The binder covered a sheet of β-strands on a curlin associated repeat-containing protein from Rhizobium. This surface was mostly small and hydrophobic residues, with charged loops along one edge and a helical segment nearby. All structures and binding effects described here came from computation, and none was measured in the laboratory.

Target sequence: MSTRTLLFSAAFALVSTAAFAGGNVSVTSQSGNGNVSAIGQVGHGNFAGIGQVGKGNYGQSIQTGRDNISATAQFGKNNQSYTTQAGRDNLSATVQFSHGNYSETTQSGKNNTSVTVQH

The binder was a nanobody, numbered sequentially along its chain, and began as: EVQLVESGGGLVQAGGSLGLSCSASGLTYDPIVSGWYRQAPGKQREFVARIRGSGYISYADTVKGRFTISRDNAKNTVYLQMNSLKPEDTAVYYCSSLLYNFLLYWGQGTLVTVSS

Here is the predicted structure of the unmutated complex.
């Protein structure tokens, strides 16, 4: 178990959790009202993190395979993010600011990298 | 605020070796994953190598066997050792770290030029 969350901004709450080698890890942090997150992980070594600050944000990460990494940060209102990874060693990082943004990321294969920033 | 600074770039002859460093400054440096990416002139940025907090390592097929990523947690530094360099390895090399605030940070890049 490791402690590993550090908050740098007033908009993000401190959260930490631990992981064991070979398993899947999910980390969720929600601050505000009406935020919803959903994480599904099948396989080994996958990491999914969803951080939400604000109102009515929806974040979803679905991972199938090995060692995929998904991280989503939503700041604001009614932002929507959907991430699907199938394969191995794929990385997705999504950050949404303001309100009403929609993001959908699908990665298949290995060693893919996706970076999404919406304002 | 976390800052990433790359160093070690330069001019090297084909077949040579070069070591890159990426130092992190700021609050506690405990990345979910750190990595190296590169961008050749006129090309999109491409994945080179990444190392997870657990120590699990991935490489792009084009560098496997020639490049080695490593990390020194005491120094908050990630390294990329590049051996058997080819002209097609010429690029600006960027380090990145995904932290537990779920934000991906990038360095400014360091230029590697491999001459034939």
């Amino acid at each position: 178990m490791s402690t590993r969350t550090l908050l740098f901004s007033a908009a993000f709450a401190l959260v930490s959790t631990a992981a064991f080698a070979g398993g899947n890890v999910s980390v969720t942090s929600q601050s505000g009202n009406g935020n919803v997150s959903a994480i599904g992980q099948v396989g080994h070594g996958n990491f999914a993190g969803i951080g939400q600050v604000g109102k009515g944000n929806y974040g979803q990460s679905i991972q199938t395979g090995r060692d995929n990494i998904s991280a989503t940060a939503q700041f604001g209102k009614n932002n929507q993010s959907y991430t699907t990874q199938a394969g191995r060693d794929n990385l997705s990082a999504t950050v949404q600011f303001s309100h009403g943004n929609y993001s959908e990321t699908t990665q298949s294969g290995k060693n893919n990298t996706s970076v999404t920033v919406q304002h | 605020e976390v800052q990433l600074v790359e160093s070690g770039g330069g001019l090297v002859q084909a077949g040579g070796s070069l070591g890159l460093s990426c130092s992190a400054s700021g609050l506690t440096y405990d990345p979910i994953v750190s990595g190296w990416y590169r961008q050749a002139p006129g090309k999109q940025r491409e994945f080179v190598a990444r190392i997870r907090g657990s120590g699990y390592i991935s490489y792009a097929d084009t560098v496997k066997g020639r490049f080695t990523i490593s990390r020194d947690n005491a120094k908050n530094t990630v390294y990329l050792q590049m051996n058997s360099l080819k002209p097609e390895d010429t690029a600006v090399y960027y380090c990145s770290s995904l932290l537990y605030n779920f934000l991906l940070y990038w360095g400014q890049g360091t230029l590697v030029t491999v001459s034939s």

Its CDR3 loop lay on the strands, while CDR2 reached the target's D67 and D89. Each candidate was made from, and compared with, the parent sequence, meaning the best design up to that point. Substitutions always refer to the binder.

The first candidate, L104R in CDR3, made predicted affinity fall steeply. Leucine had rested on the target's A93 and V115, and with arginine no reliable binding pose emerged. This nonpolar patch probably had nothing to offset a buried charge.

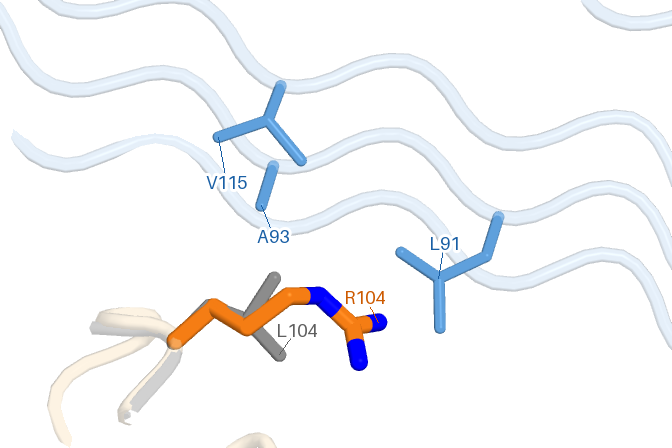
L104R, overlaid on the parent's pose near target L91, A93 and V115, with the old side chain gray, the new one orange and target residues blue. Here and below, any dashes link polar atoms that lie close in one sampled model; only those that persist from model to model count as bonds in the text.

N101W, also in CDR3, was predicted to be highly deleterious. Asparagine had touched the target's F12, whereas the tryptophan variant could not be placed with confidence. The larger ring may have lacked room beside the helix.

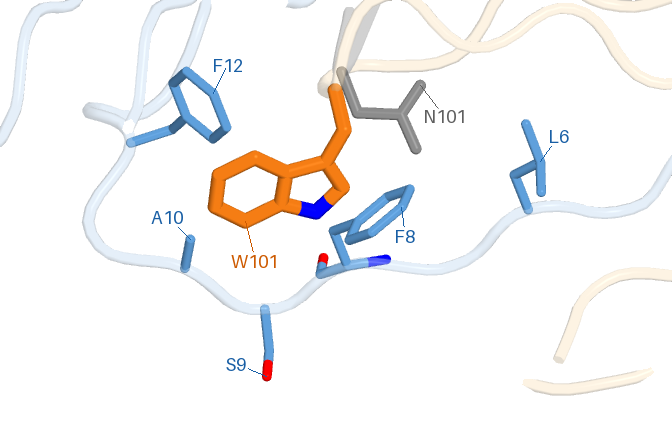
N101W beside target F8, S9 and F12.

R50G, in CDR2, was predicted to be very harmful. Arginine had hydrogen-bonded to the target's T113 and D89 backbone while lying against L91. Glycine has no side chain for either job, which likely explains why the model found no convincing pose.

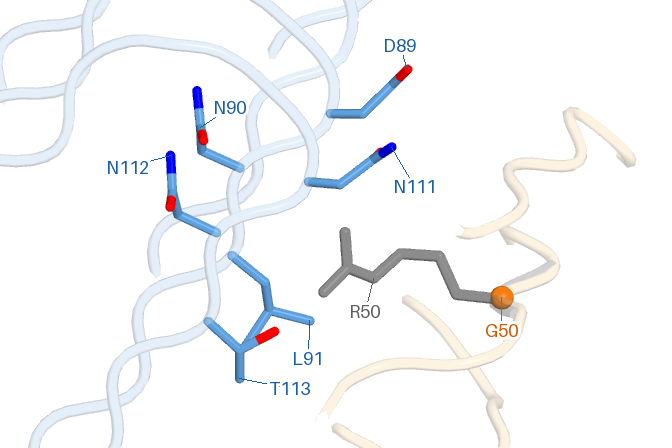
R50G, overlaid on the parent's pose near target D89, L91 and T113.

With S54W/Y56R in CDR2, predicted affinity rose. Serine had made no steady contact, but tryptophan reached the target's hydrophobic F20, F47 and I69. Arginine replaced tyrosine's hydrogen bond to target D67 with a salt bridge, despite the nearby positive charge of target R66. The pose shifted: binder R52 moved its salt bridge from D67 to D89 and lost a hydrogen bond to the G45 backbone. This candidate could not separate the two substitutions, and both entered the parent sequence.

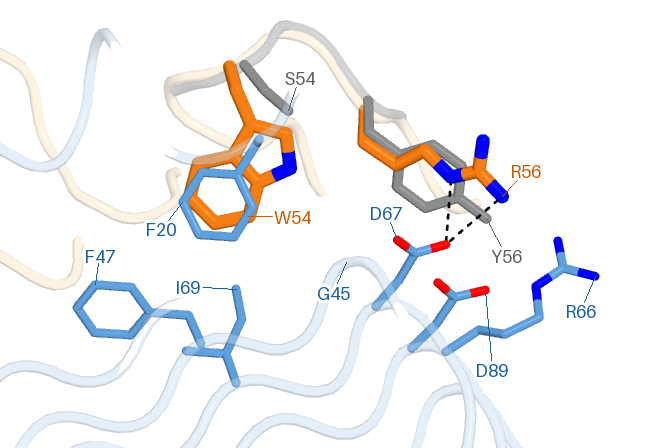
S54W/Y56R with target F20, F47, R66, D67 and I69.

Y29R, in CDR1, was predicted to be neutral and was not kept. Tyrosine's packing against the target's S9, A10 and A13 gave way to a hydrogen bond with the A13 backbone, apparently an even trade.

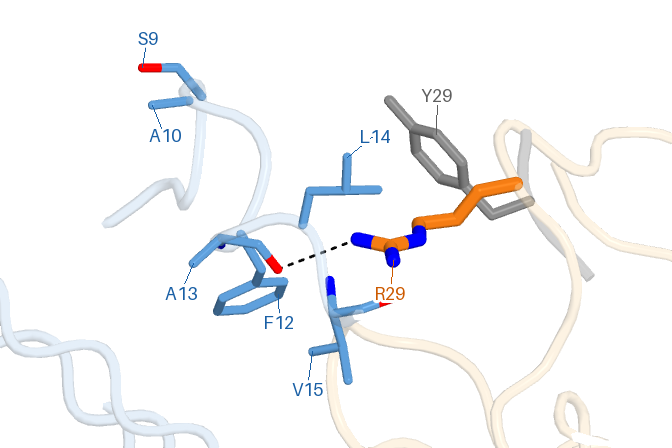
Y29R near target S9, A10 and A13.

L104F was predicted to be beneficial. In the parent, leucine contacted only the target's V115, while phenylalanine spanned L91, A93 and V115. Unlike arginine, the ring added size while staying nonpolar, probably covering the patch more fully. It joined the parent sequence.

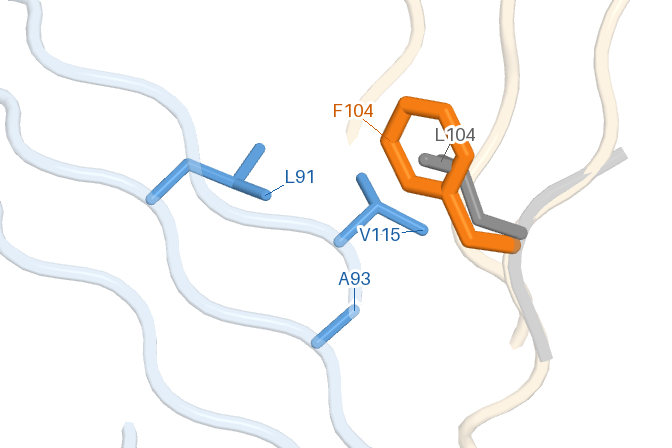
L104F against target L91, A93 and V115.

The reversion W54S lowered predicted affinity. Serine still touched the target's F20 but lost tryptophan's contact with target F47. Because R56 stayed in place, this showed that the tryptophan made its own predicted contribution, and W54 was retained.

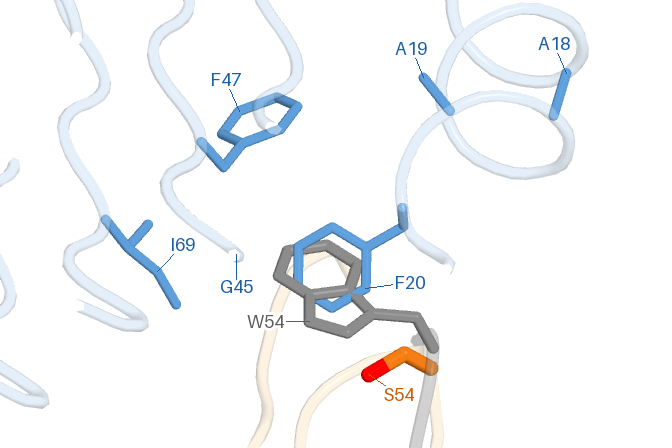
W54S near target F20, F47 and I69.

D30P, in CDR1, was predicted to be harmless. Aspartate had no steady partner, and proline met the target's F12 while binder W54 picked up A19. The added contacts brought no clear gain, so the parent stood.

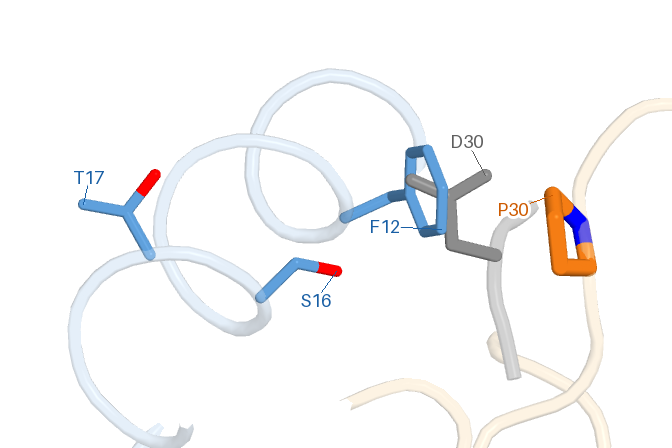
D30P near target F12, S16 and T17.

Predicted affinity fell with I32V/F102G, spanning CDR1 and CDR3. Valine kept isoleucine's contact with target F47 but lost I69. F102 had lain across the target's F12, V27, F47, G49, I50, G51, A71 and T72, whereas glycine only grazed A71, A73 and V95. Target glycines likely leave a hollow that suits a flat ring, although either substitution could have caused the loss.

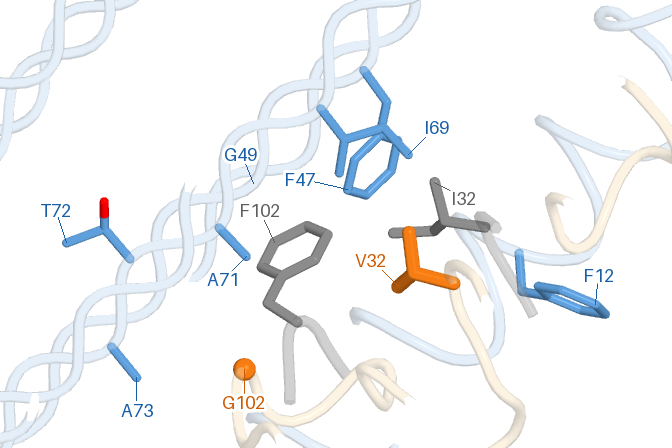
I32V/F102G with target F47, G49, I69 and A71.

For I32Y/R50G, the prediction was strongly deleterious. No dependable pose remained to replace isoleucine's packing on target F47 and I69 or arginine's hydrogen bonds. R50G had done similar damage alone, so it may have been sufficient here.

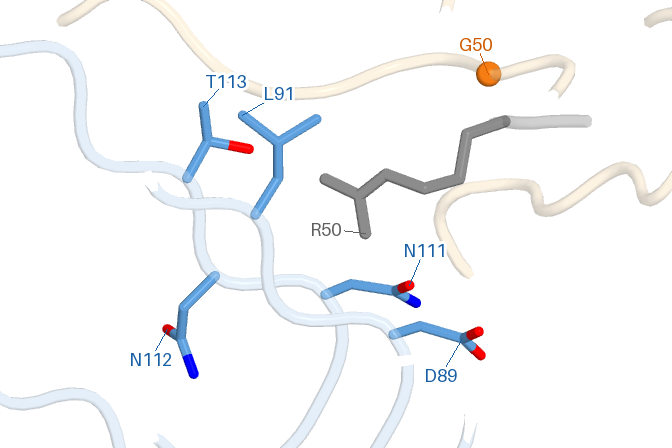
R50G near target D89, L91 and T113.

Y100L/N101W, in CDR3, sent predicted affinity sharply down. Tyrosine had contacted the target's V15 and F47, and asparagine had only brushed F8, F12 and A73. The variant gave no trustworthy pose. That echoed N101W alone and left the effect of Y100L unknown.

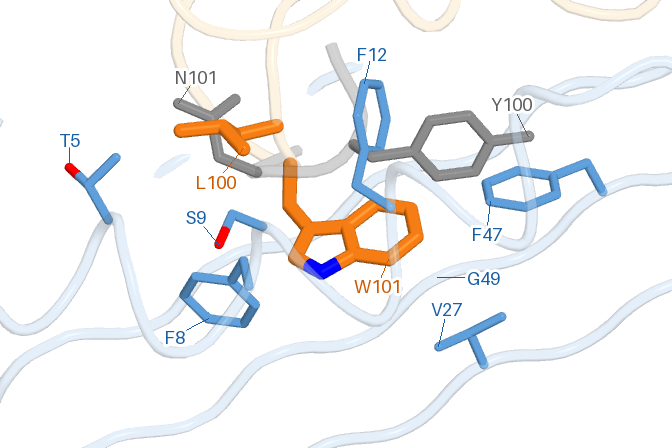
Y100L/N101W near target F8, F12 and F47.

On its own, I32Y was predicted to be harmful. Tyrosine kept target F47 but lost I69, and binder V33, Y59 and Y100 also gave up contacts. Since valine had missed I69 too, isoleucine's shape seemed the best fit of the three.

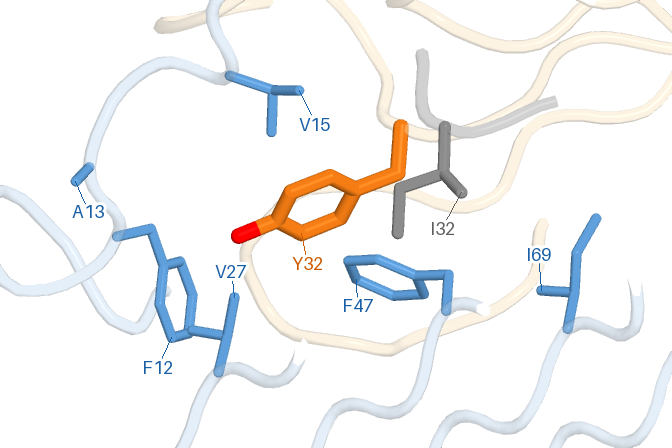
I32Y near target F47 and I69.

Y59K, in CDR2, left predicted affinity about level and was set aside. Tyrosine's backbone had hydrogen-bonded to the target's N111, which lysine scarcely reached. Neither that bond nor the ring appeared essential.

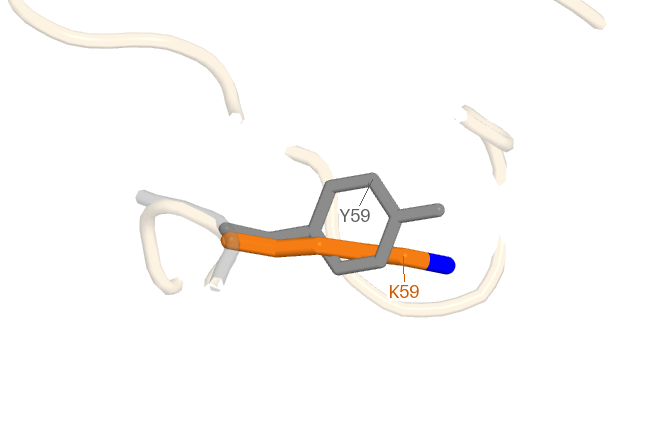
Y59K, with no target residue close enough to be drawn.

G53Y/F102V, in CDR2 and CDR3, was predicted to be deleterious. Tyrosine reached the target's S16, where glycine had made no steady contact. Valine held A71 and T72 and added F8, A73, A93 and V95, but left the ring's site around V27, F47 and G49. The pose shifted, and binder I32, Y59 and L98 lost contacts. Vacating that site may have been costly, though neither substitution was tested alone.

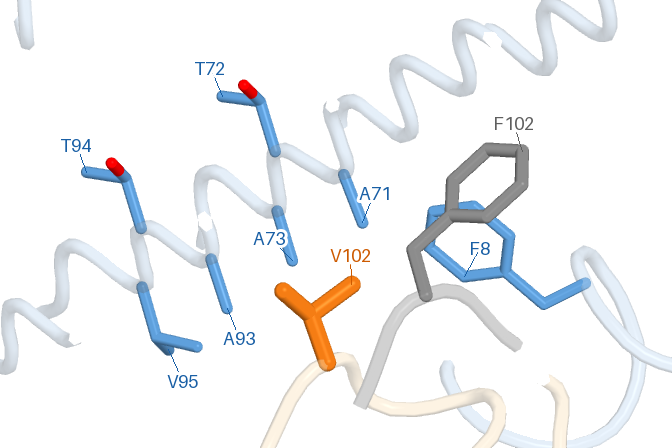
F102V near target A71, A73, A93 and V95.

A large fall in predicted affinity followed D30E/L103P, in CDR1 and CDR3. Glutamate gained a contact with the target's F12, but proline lost leucine's hold on V95, and neighboring binder F102 slipped off target V27 and F47. Proline restricts the backbone and may have distorted CDR3, although a role for glutamate could not be excluded.

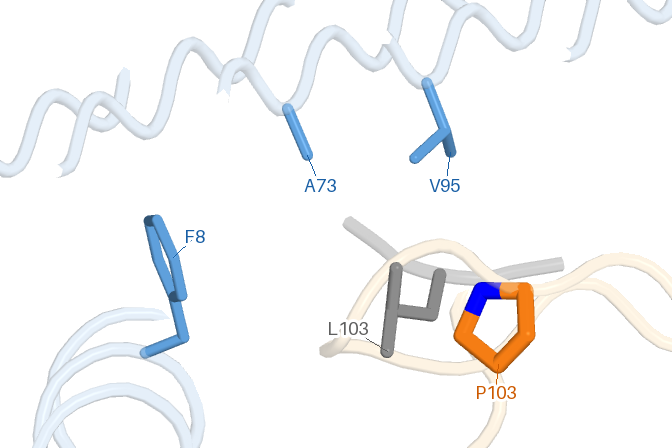
L103P near target F8, A73 and V95.

R50H/L98I, in CDR2 and CDR3, was predicted to be severely harmful. Histidine still lay against the target's L91 but lost the hydrogen bonds to D89 and T113. Isoleucine kept leucine's contact with A71 and added L91. As with glycine, the missing hydrogen bonds at position 50 offered a plausible explanation, but L98I may also have contributed.

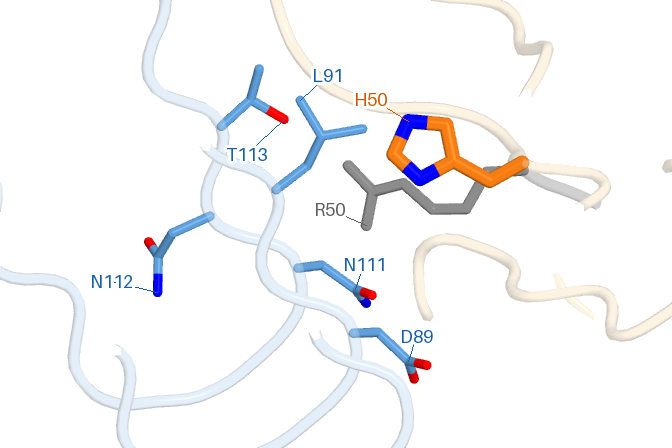
R50H near target D89, L91 and T113.

R56S/L98M reduced predicted affinity greatly. Serine lost arginine's salt bridge and hardly touched the target's D67. Methionine extended leucine's contact with A71 to I69, L91 and A93, yet the wider packing did not rescue the pair. The lost charge pairing may have been responsible, or methionine may have fitted poorly.

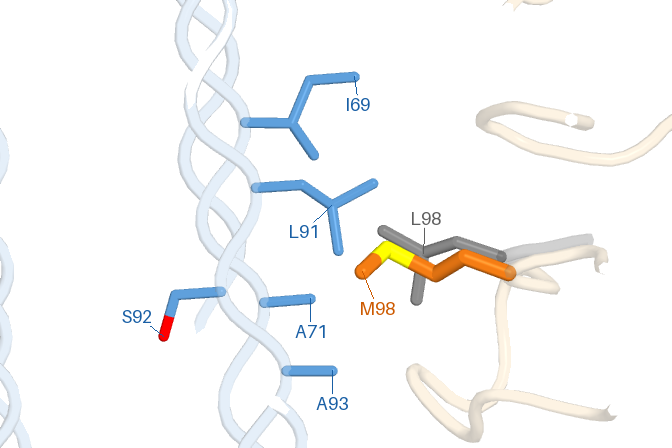
L98M near target I69, A71, L91 and A93.

The best design overall carried S54W/Y56R/L104F. Its predicted binding was far better than that of the starting nanobody, with moderate confidence in the modelled interface.

Final sequence: EVQLVESGGGLVQAGGSLGLSCSASGLTYDPIVSGWYRQAPGKQREFVARIRGWGRISYADTVKGRFTISRDNAKNTVYLQMNSLKPEDTAVYYCSSLLYNFLFYWGQGTLVTVSS

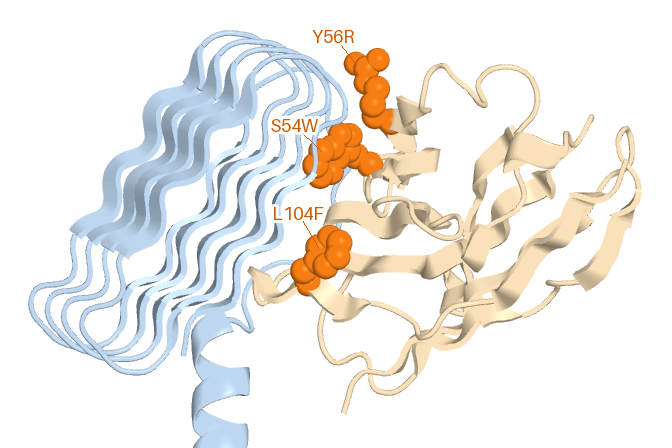
The final complex, with the target pale blue, the binder pale orange and the side chains that differ from the start as orange spheres.

On this target, the predictions favored broad hydrophobic cover of the strands. That meant aromatic rings at binder position 104, over target L91, A93 and V115, and at position 54, against target F20 and F47. Isoleucine was preferred at 32, bridging target F47 and I69. Evidence from paired substitutions also supported phenylalanine at 102, over target G49 and G51, and leucine at 103, on V95.

At the polar edge, the predictions favored arginine at binder position 50, long enough to hydrogen-bond to target T113 and the D89 backbone. Less directly, they supported arginine at 56, opposite target D67. Positions 29, 30 and 59 tolerated the single substitutions tried. The predictions argued against a positive charge at 104, tryptophan at 101, tyrosine at 32 and shortening R50, and more tentatively against shrinking F102 or placing proline at 103.